Scientist: The target is a DUF4286 family protein from Pseudomonas, possibly just one domain of it, and the binder is a nanobody, numbered sequentially along its chain.

Target: MARSRYLVFSNPVPGREAEFDAWYDRRHLKDVLATPGFVAAQRFRSAAGEGPDGTRYLAMYEVVGRDPVAALKRLRAKVDSAALLISPALDLGSVSASLWLPASEP

Starting nanobody: QVQLVESGGGLVQPRGSLRLSCAASGFTFSDYFMSWYRQAPGKEREMVSTILSDGRVINYSDSVKGRFTISRDNAKNTVYLHMNSLKPEDTAVYYCNANNWLSNPWGQGTQVTVSS

In silico complex, binder last:
């Protein structure tokens, strides 16, 4: 069963990297994964600071189901609630997010 | 068509005050986090403050804390930055930004110049 990927590139606010990592690892990934359709997550750092617009961090989520766009809409609906806490250590202007659908079978 | 238009910038004396406005159109304003950013000559763009869709403020940069206040009026589709006790270091182009985890539009910026 091929899974879609939701990719979120971002940076922390300069000087708040530890707070950013702690929030992402201890809270944010779990909040996203509580959304129906999101089944796995892994965080990455850019090897050479070469993410979109120079972003250094990536969160990659695996999305299952017949309608991954609907799953993303469910996640977005949580942004206006306490169910998806946003850290002050996140530089929101750095965020580049996109949904990727399977183009081939594994 | 998505637009963010900043206004209210200008020349001001040190210790003076200004209010910046950012008028939004072409999207559901109440679904977006709103932020102010600034870029001084020769420096990278930096976050100033971010306000959630429900009006909760999540941060101020240390350099502006206690002097600047972000607010929003969802009925007018506008975010504000009230700047008090201005310093020459606050001289920059100020940008409005919106974010809903899919779309991240930016305004064109408004110049603020603090001169002695």
């Amino acid at each position: 069963m091929a899974r879609s990927r939701y990719l979120v590139f971002s940076n922390p606010v300069p000087g708040r990297e530890a707070e950013f990592d702690a929030w992402y690892d201890r809270r944010h990934l779990k909040d996203v994964l509580a959304t129906p359709g999101f089944v796995a997550a892994q965080r990455f750092r850019s090897a050479a600071g070469e993410g979109p617009d120079g972003t250094r961090y990536l969160a990659m989520y695996e999305v299952v189901g017949r309608d991954p766009v609907a799953a993303l809409k469910r996640l977005r609906a949580k942004v206006d609630s306490a169910a998806l806490l946003i850290s002050p250590a996140l530089d929101l202007g750095s965020v580049s997010a996109s949904l990727w659908l399977p183009a081939s079978e594994p | 068509q998505v637009q963010l238009v900043e206004s209210g910038g200008g020349l001001v004396q040190p210790r003076g005050s200004l209010r910046l406005s950012c008028a939004a159109s072409g999207f559901t304003f109440s679904d977006y986090f709103m932020s102010w950013y600034r870029q001084a000559p020769g420096k990278e763009r930096e976050m100033v403050s971010t306000i959630l869709s429900d009006g909760r403020v999540i941060n101020y940069s240390d350099s502006v804390k206690g002097r600047f206040t972000i607010s929003r009026d969802n009925a007018k589709n506008t975010v504000y930055l009230h700047m008090n006790s201005l310093k020459p270091e606050d001289t920059a182009v100020y940008y409005c930004n919106a974010n809903n985890w899919l779309s991240n539009p930016w305004g064109q910026g408004t110049q603020v110049t603090v001169s002695s």

Where is the site?

Colleague: It spans the target's helical Leu72 and Arg76, a loop including Val79, Asp80, Ile86 and Pro88, and the stretch from Leu90 to Val95, along with Tyr6 and Val13. The structures and effects on binding are all computed from modelled interfaces, not measured. Each variant is compared with the parent, the best design so far.

Scientist: How would the binder fare with W101L, in CDR3?

Colleague: Likely on par with the parent. Trp101 packs against the target's Val8, Val79, Ile86, Leu90 and Val95. Leucine keeps only the Val79 packing and the backbone hydrogen bond to Tyr6, so tryptophan's full bulk seems dispensable here. The parent stays.

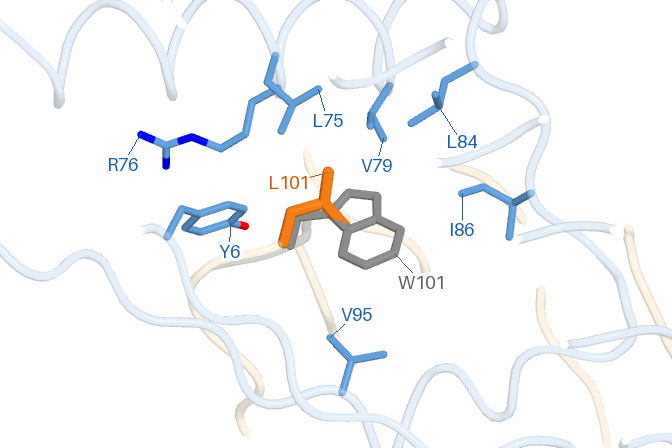
W101L near the target's Tyr6, Val79 and Val95, with the old side chain gray, the new one orange and target residues blue. Only one of the repeated predictions is pictured each time, with dashes for its possible hydrogen bonds; the discussion ignores those that don't recur across predictions.

Scientist: Which way does binding move with S30H, L102W and N104V?

Colleague: Downward, in the prediction. Position 30 in CDR1 makes no lasting contact either way, and in CDR3 Trp102 rests on the target's Leu72 and Arg76 as leucine does. Valine cannot make Asn104's hydrogen bonds to the target backbone at Gly93 and Val95, a plausible cause.

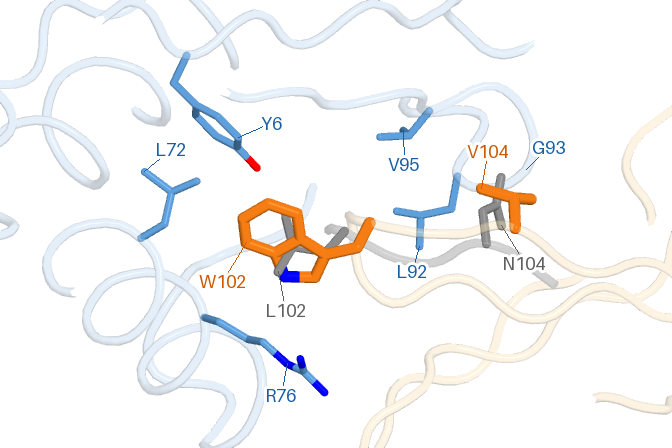
L102W and N104V near the target's Leu72, Arg76, Gly93 and Val95.

Scientist: Would F33V, S53D and N59L improve our hit?

Colleague: No, a large predicted setback, with no reliable placement of the binder. In the parent, CDR1's Phe33 covers the target's Val79, Ile86 and Leu92, while CDR2's Ser53 and Asn59 hydrogen-bond to Asp80 and the Pro88 backbone. Lost packing, a lost hydrogen bond or an acid facing Asp80 could each contribute.

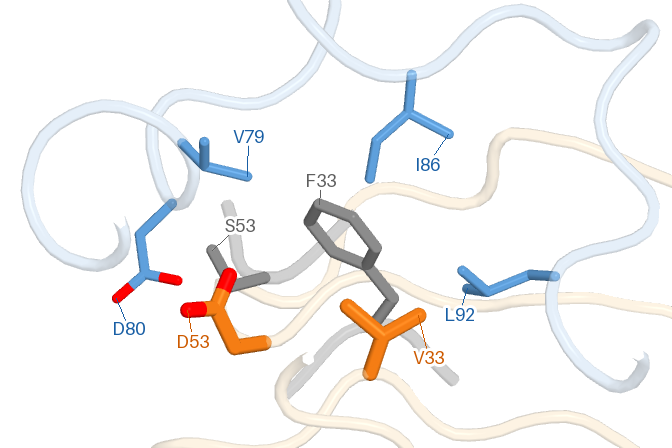
F33V and S53D near the target's Val79, Asp80, Ile86 and Leu92.

Scientist: Would it hold more firmly with F33P, I58A and N59R?

Colleague: No, it is predicted to hold far less firmly, and its position is uncertain. The binder gives up Phe33 and Asn59 again, along with Ile58, which only grazes the target's loop around Pro88. Their effects can't be separated.

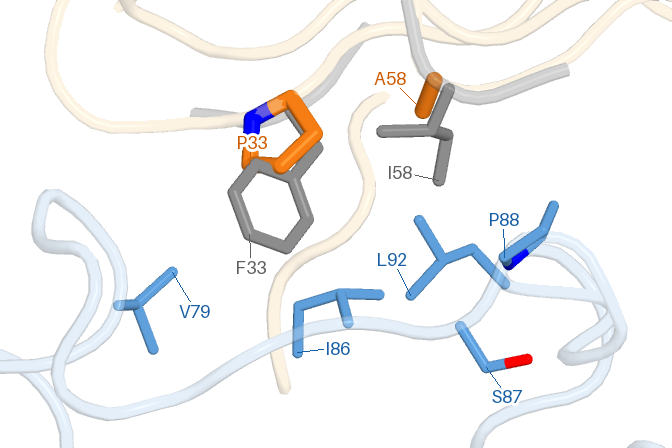
F33P and I58A, overlaid on the parent's pose, near the target's Val79, Ile86 and Pro88.

Scientist: With N59F alone, is the complex more or less stable?

Colleague: Less stable, as modelled. The ring packs against the target's Ile86, Pro88 and Leu92, but the hydrogen bond to the Pro88 backbone goes, and the binder's Trp101 leaves Val79. Added hydrophobic contact apparently doesn't repay those losses.

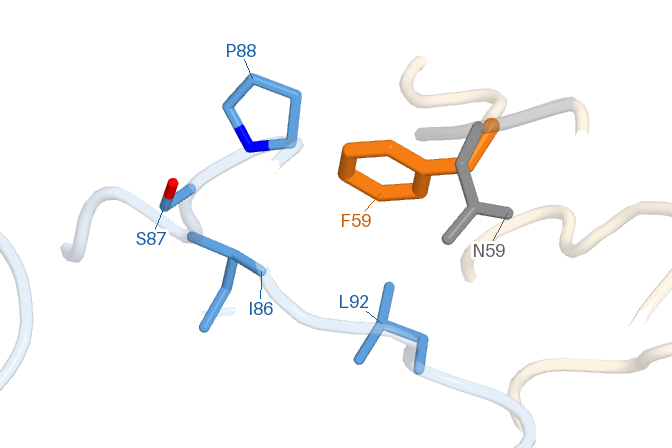
N59F near the target's Ile86, Pro88 and Leu92, with the old binder overlaid on the new pose.

Scientist: What do N59E and N104D do to the interaction?

Colleague: They are predicted to loosen it greatly, leaving no trustworthy pose. Both asparagines hydrogen-bond to the target's backbone. An amide can donate to a backbone carbonyl and a carboxylate cannot, which may be the trouble.

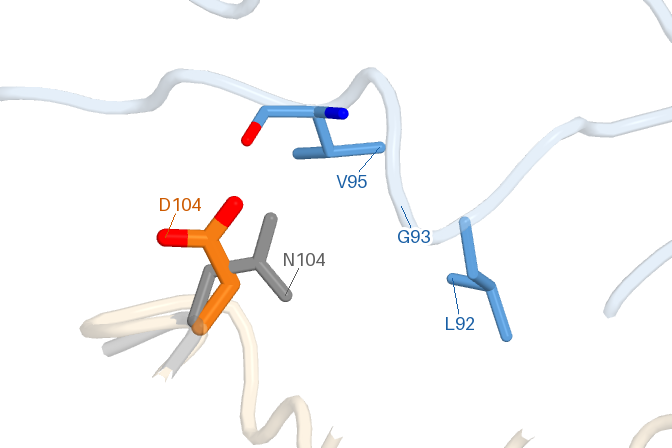
N104D, overlaid on the parent's pose, near the target's Leu92, Gly93 and Val95.

Scientist: How would F33L, N97D and N99L fare?

Colleague: Likely far worse, and the binder's placement is unresolved. Besides Phe33's ring, this removes the hydrogen bond from CDR3's Asn99 to the target's Leu92 backbone, and puts a charge where Asn97 skims Gly93.

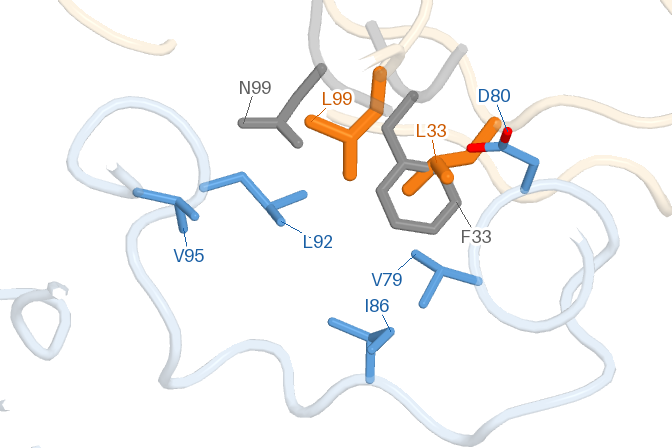
F33L and N99L near the target's Val79, Ile86, Leu92 and Val95.

Scientist: Which direction for F33Q, I58M and N97Q?

Colleague: Predicted binding declines, again without a dependable pose. Ile58 and Asn97 make only glancing contact in the parent, so I suspect polar glutamine is a poor substitute for Phe33 on the target's hydrophobic patch, though that change isn't isolated.

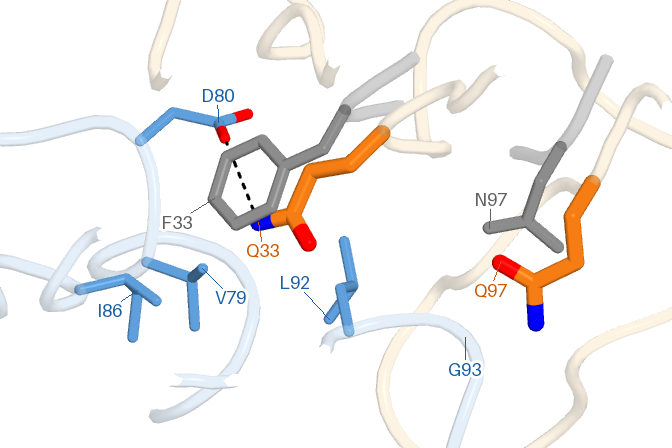
F33Q and N97Q near the target's Val79, Ile86, Leu92 and Gly93.

Scientist: Would D31S, T50I and S53Q be an improvement?

Colleague: No, a predicted setback. Ser31 removes a CDR1 negative charge near the target's Asp80. In CDR2, Ile50 packs on Leu92, which threonine only brushes, and Ile58 gains contact with Ile86. Gln53 trades serine's hydrogen bond to Asp80 for packing and a backbone hydrogen bond at Val79. Much of that looks favorable, so the contacts don't explain the decline.

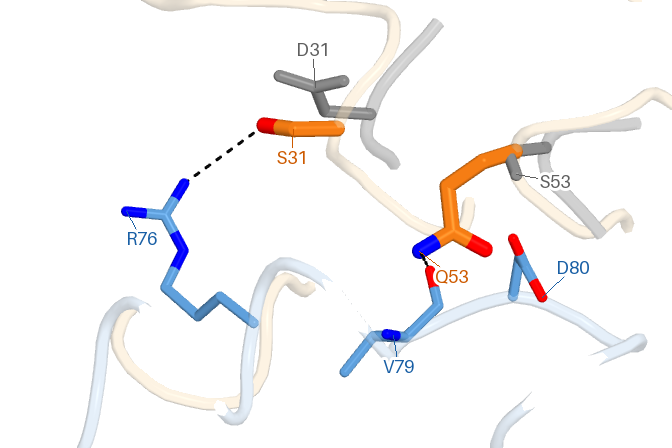
S53Q and D31S near the target's Arg76, Val79 and Asp80.

Scientist: Would L52V and I58L, both in CDR2, give a firmer hold?

Colleague: Yes, far firmer by prediction, and this becomes the parent. Val52 packs against the target's Asp80, where leucine had no stable contact, and Leu58 settles onto Ile86 and Pro88. The binder's Arg56 also gains a salt bridge with Asp80. Reshaping these hydrophobic side chains seems to seat the whole loop better.

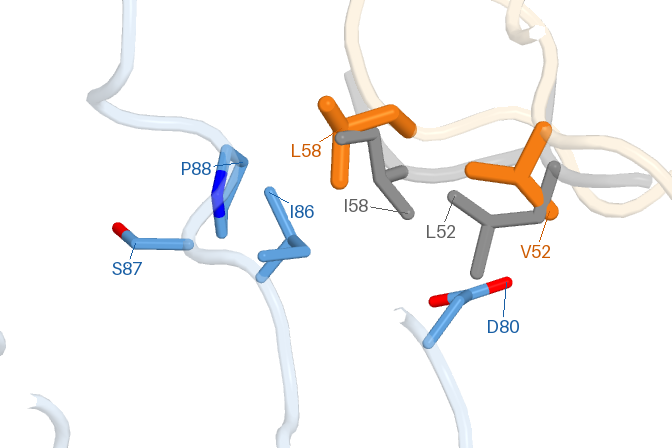
I58L and L52V near the target's Asp80, Ile86 and Pro88.

Scientist: More or less stable with L58T, N59T and N97Y?

Colleague: Far less stable in the model, with no convincing pose. Short, polar threonines replace Leu58's packing and Asn59's hydrogen bond at the target's Pro88, and tyrosine may crowd Gly93. Any of these could matter.

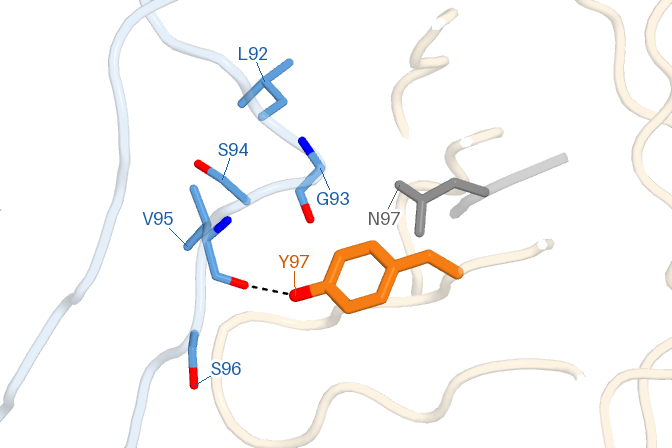
N97Y near the target's Leu92, Gly93, Ser94 and Val95.

Scientist: What does W101F do to the interaction?

Colleague: It is predicted to tighten it, and is carried forward. Phenylalanine keeps this parent's packing against the target's Val79, Ile86, Leu90, Leu92 and Val95, and the backbone hydrogen bond to Tyr6. The smaller ring may fit more comfortably, but the unchanged contacts don't show why.

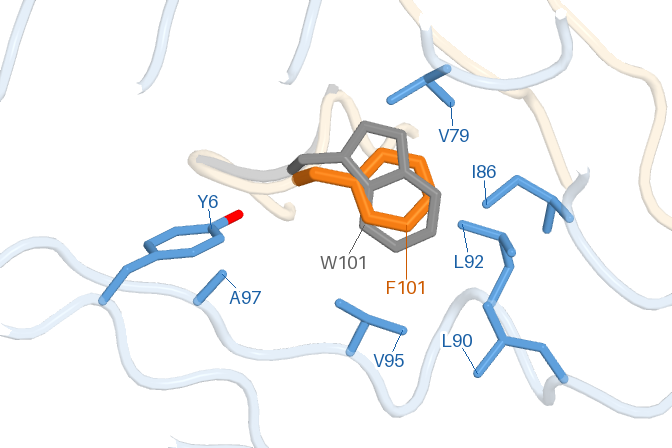
W101F near the target's Tyr6, Val79, Ile86, Leu90, Leu92 and Val95.

Scientist: How would V52S fare against that parent?

Colleague: Likely far worse. Serine hardly reaches the target's Asp80. The binder's Leu58 also lifts off Ile86 and Pro88, and its framework Met47 leaves Val13, suggesting that valine helps position the surrounding surface.

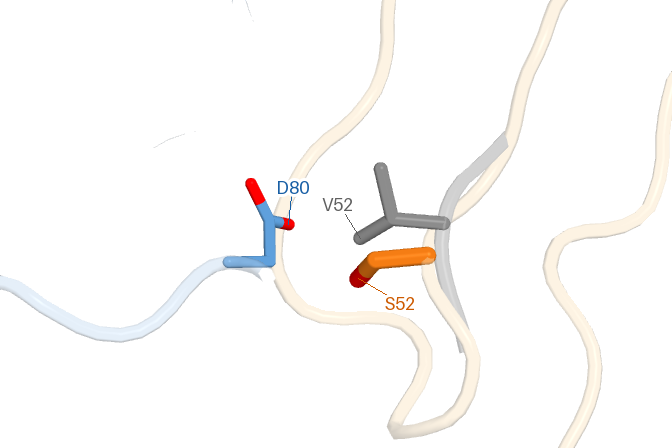
V52S near the target's Asp80.

Scientist: Which way does F33Y move binding?

Colleague: Sharply downward, as computed. Tyrosine still covers the target's Val79, Ile86 and Leu92 but loses the packing on Asp80. Perhaps there is no room for its hydroxyl, though such a modest difference in contacts hardly explains so large a drop.

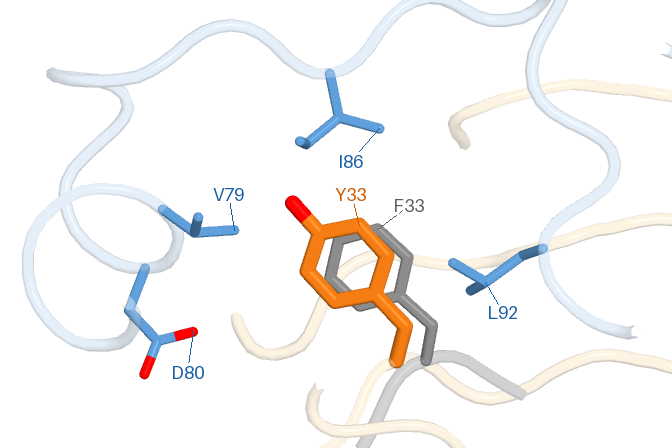
F33Y near the target's Val79, Asp80, Ile86 and Leu92.

Scientist: Would L58G improve the hit?

Colleague: No, a large predicted setback. Glycine has no side chain to lay on the target's Ile86 and Pro88. The binder's Phe33 and Val52 also stop packing on Asp80, Met47 leaves Val13, and Asp31 comes near Asp80's like charge. Leu58 appears to brace much more than its own patch.

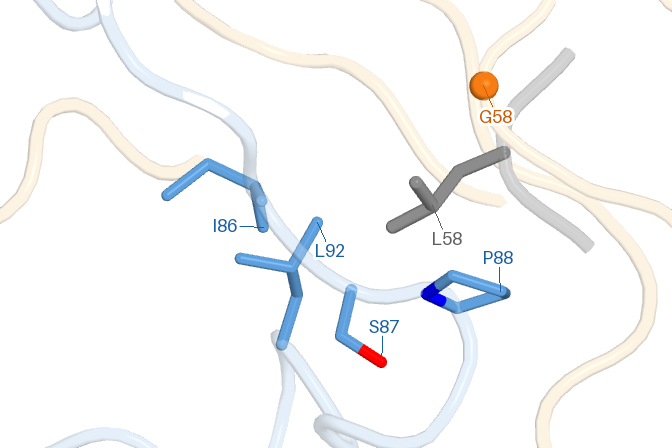
L58G near the target's Ile86, Ser87, Pro88 and Leu92.

Scientist: Would V52L and F101G hold more firmly?

Colleague: No, the expected hold is far weaker. Leu52 still packs on the target's Asp80, and Arg56 adds a hydrogen bond to that residue's backbone. Gly101 keeps the bond to Tyr6 but loses all the ring's packing. The emptied hydrophobic pocket is the likelier cause, though reverting position 52 may contribute.

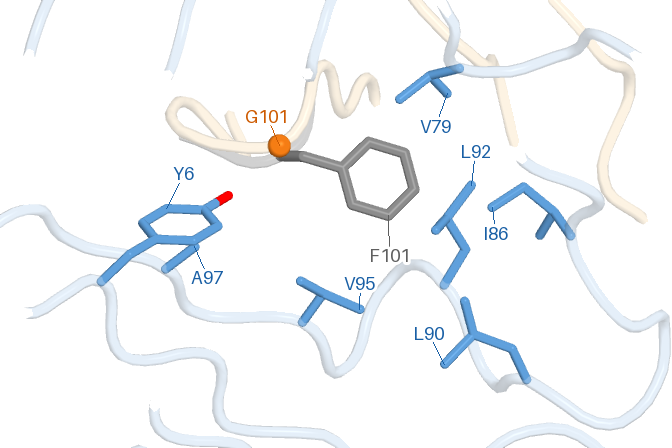
F101G near the target's Tyr6, Val79, Ile86, Leu90, Leu92 and Val95.

Scientist: And the complex's stability with T50Q and F101L?

Colleague: Predicted to be lower. Gln50 packs on the target's Leu92, as Thr50 does in this parent, and Leu58 gains contact there. Leu101 keeps the Tyr6 bond but packs only on Val79, while the binder's Asn99 loses its Leu92 packing and Asn100 its backbone hydrogen bond to Arg76. Leucine roughly matched tryptophan earlier, so it may simply fall short of phenylalanine, or glutamine may share the blame.

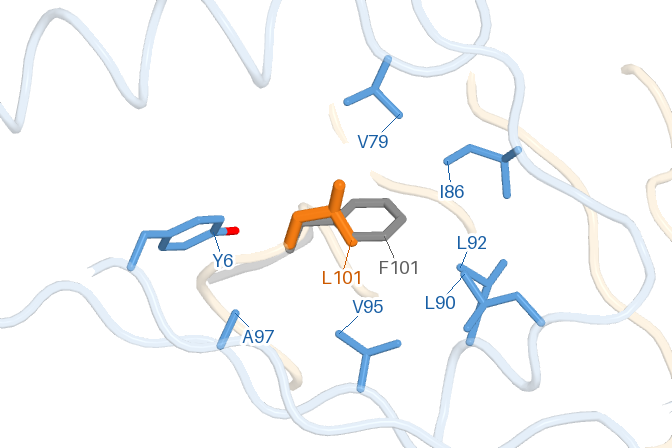
F101L near the target's Tyr6, Val79, Leu90, Leu92 and Val95.

Scientist: What do S53P, D54N and N100D do?

Colleague: They tighten the predicted interaction, giving a new parent. CDR3's Asp100 keeps the backbone hydrogen bond to the target's Arg76 and adds a salt bridge with it, while CDR2's Asn54 removes a negative charge near Asp80. Position 53 now has no persistent contact as serine or proline, and Phe101 loses touch with Ile86. Better charge matching plausibly explains the gain, though no single change can claim it.

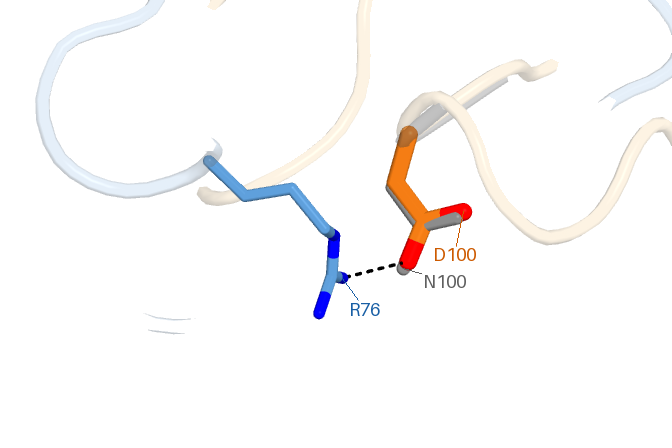
N100D near the target's Arg76.

Scientist: How would R56Y, N59H and D100E fare?

Colleague: Likely far worse. Tyr56 loses the salt bridge to the target's Asp80, and His59 touches Pro88 without the hydrogen bond. Glu100 keeps the charge yet no longer engages Arg76, so length may matter too. The binder's Tyr37 and Phe101 find new contacts, but Phe33 and Val52 leave Asp80, and Met47 leaves Val13.

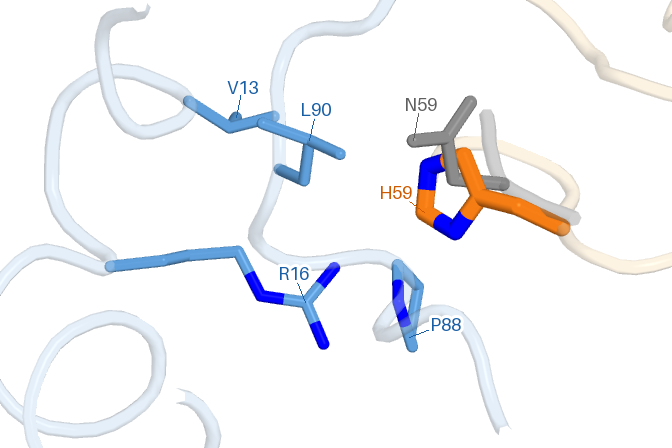
N59H near the target's Val13, Arg16, Pro88 and Leu90.

Scientist: Which design is best overall?

Colleague: The one carrying L52V, S53P, D54N, I58L, N100D and W101F. It is predicted to bind far better than the starting nanobody, and its interface is modelled with confidence.

Final nanobody: QVQLVESGGGLVQPRGSLRLSCAASGFTFSDYFMSWYRQAPGKEREMVSTIVPNGRVLNYSDSVKGRFTISRDNAKNTVYLHMNSLKPEDTAVYYCNANDFLSNPWGQGTQVTVSS

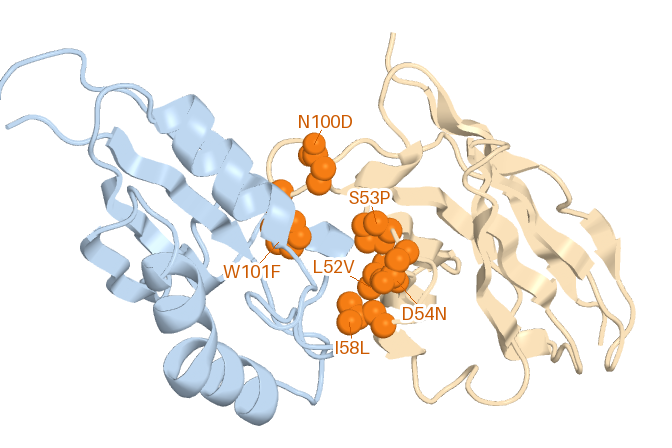
The whole final complex, with the target pale blue, the binder pale orange and side chains that differ from the start as orange spheres.

Scientist: So what does this target want from a binder?

Colleague: The predictions favor closely fitted hydrophobic side chains: Phe33 and Phe101 on the target's patch around Val79 and Leu92, Val52 against Asp80, and Leu58 on Ile86 and Pro88. Around these, they favor complementary charges, with the binder's Arg56 facing Asp80 and its Asp100 facing Arg76, and asparagines at 59, 99 and 104 that hydrogen-bond to the target's backbone. The binder's Tyr37, Met47, Thr50, Leu102 and Trp106 complete the interface, though none is tested alone.

They disfavor a hydroxyl on the ring at 33, serine at 52, glycine at 58 and trading Asn59's hydrogen bond for bulk. On the evidence of combined changes, it also seems best to avoid emptying position 101, replacing the other backbone-binding asparagines or placing acids near the target's Asp80.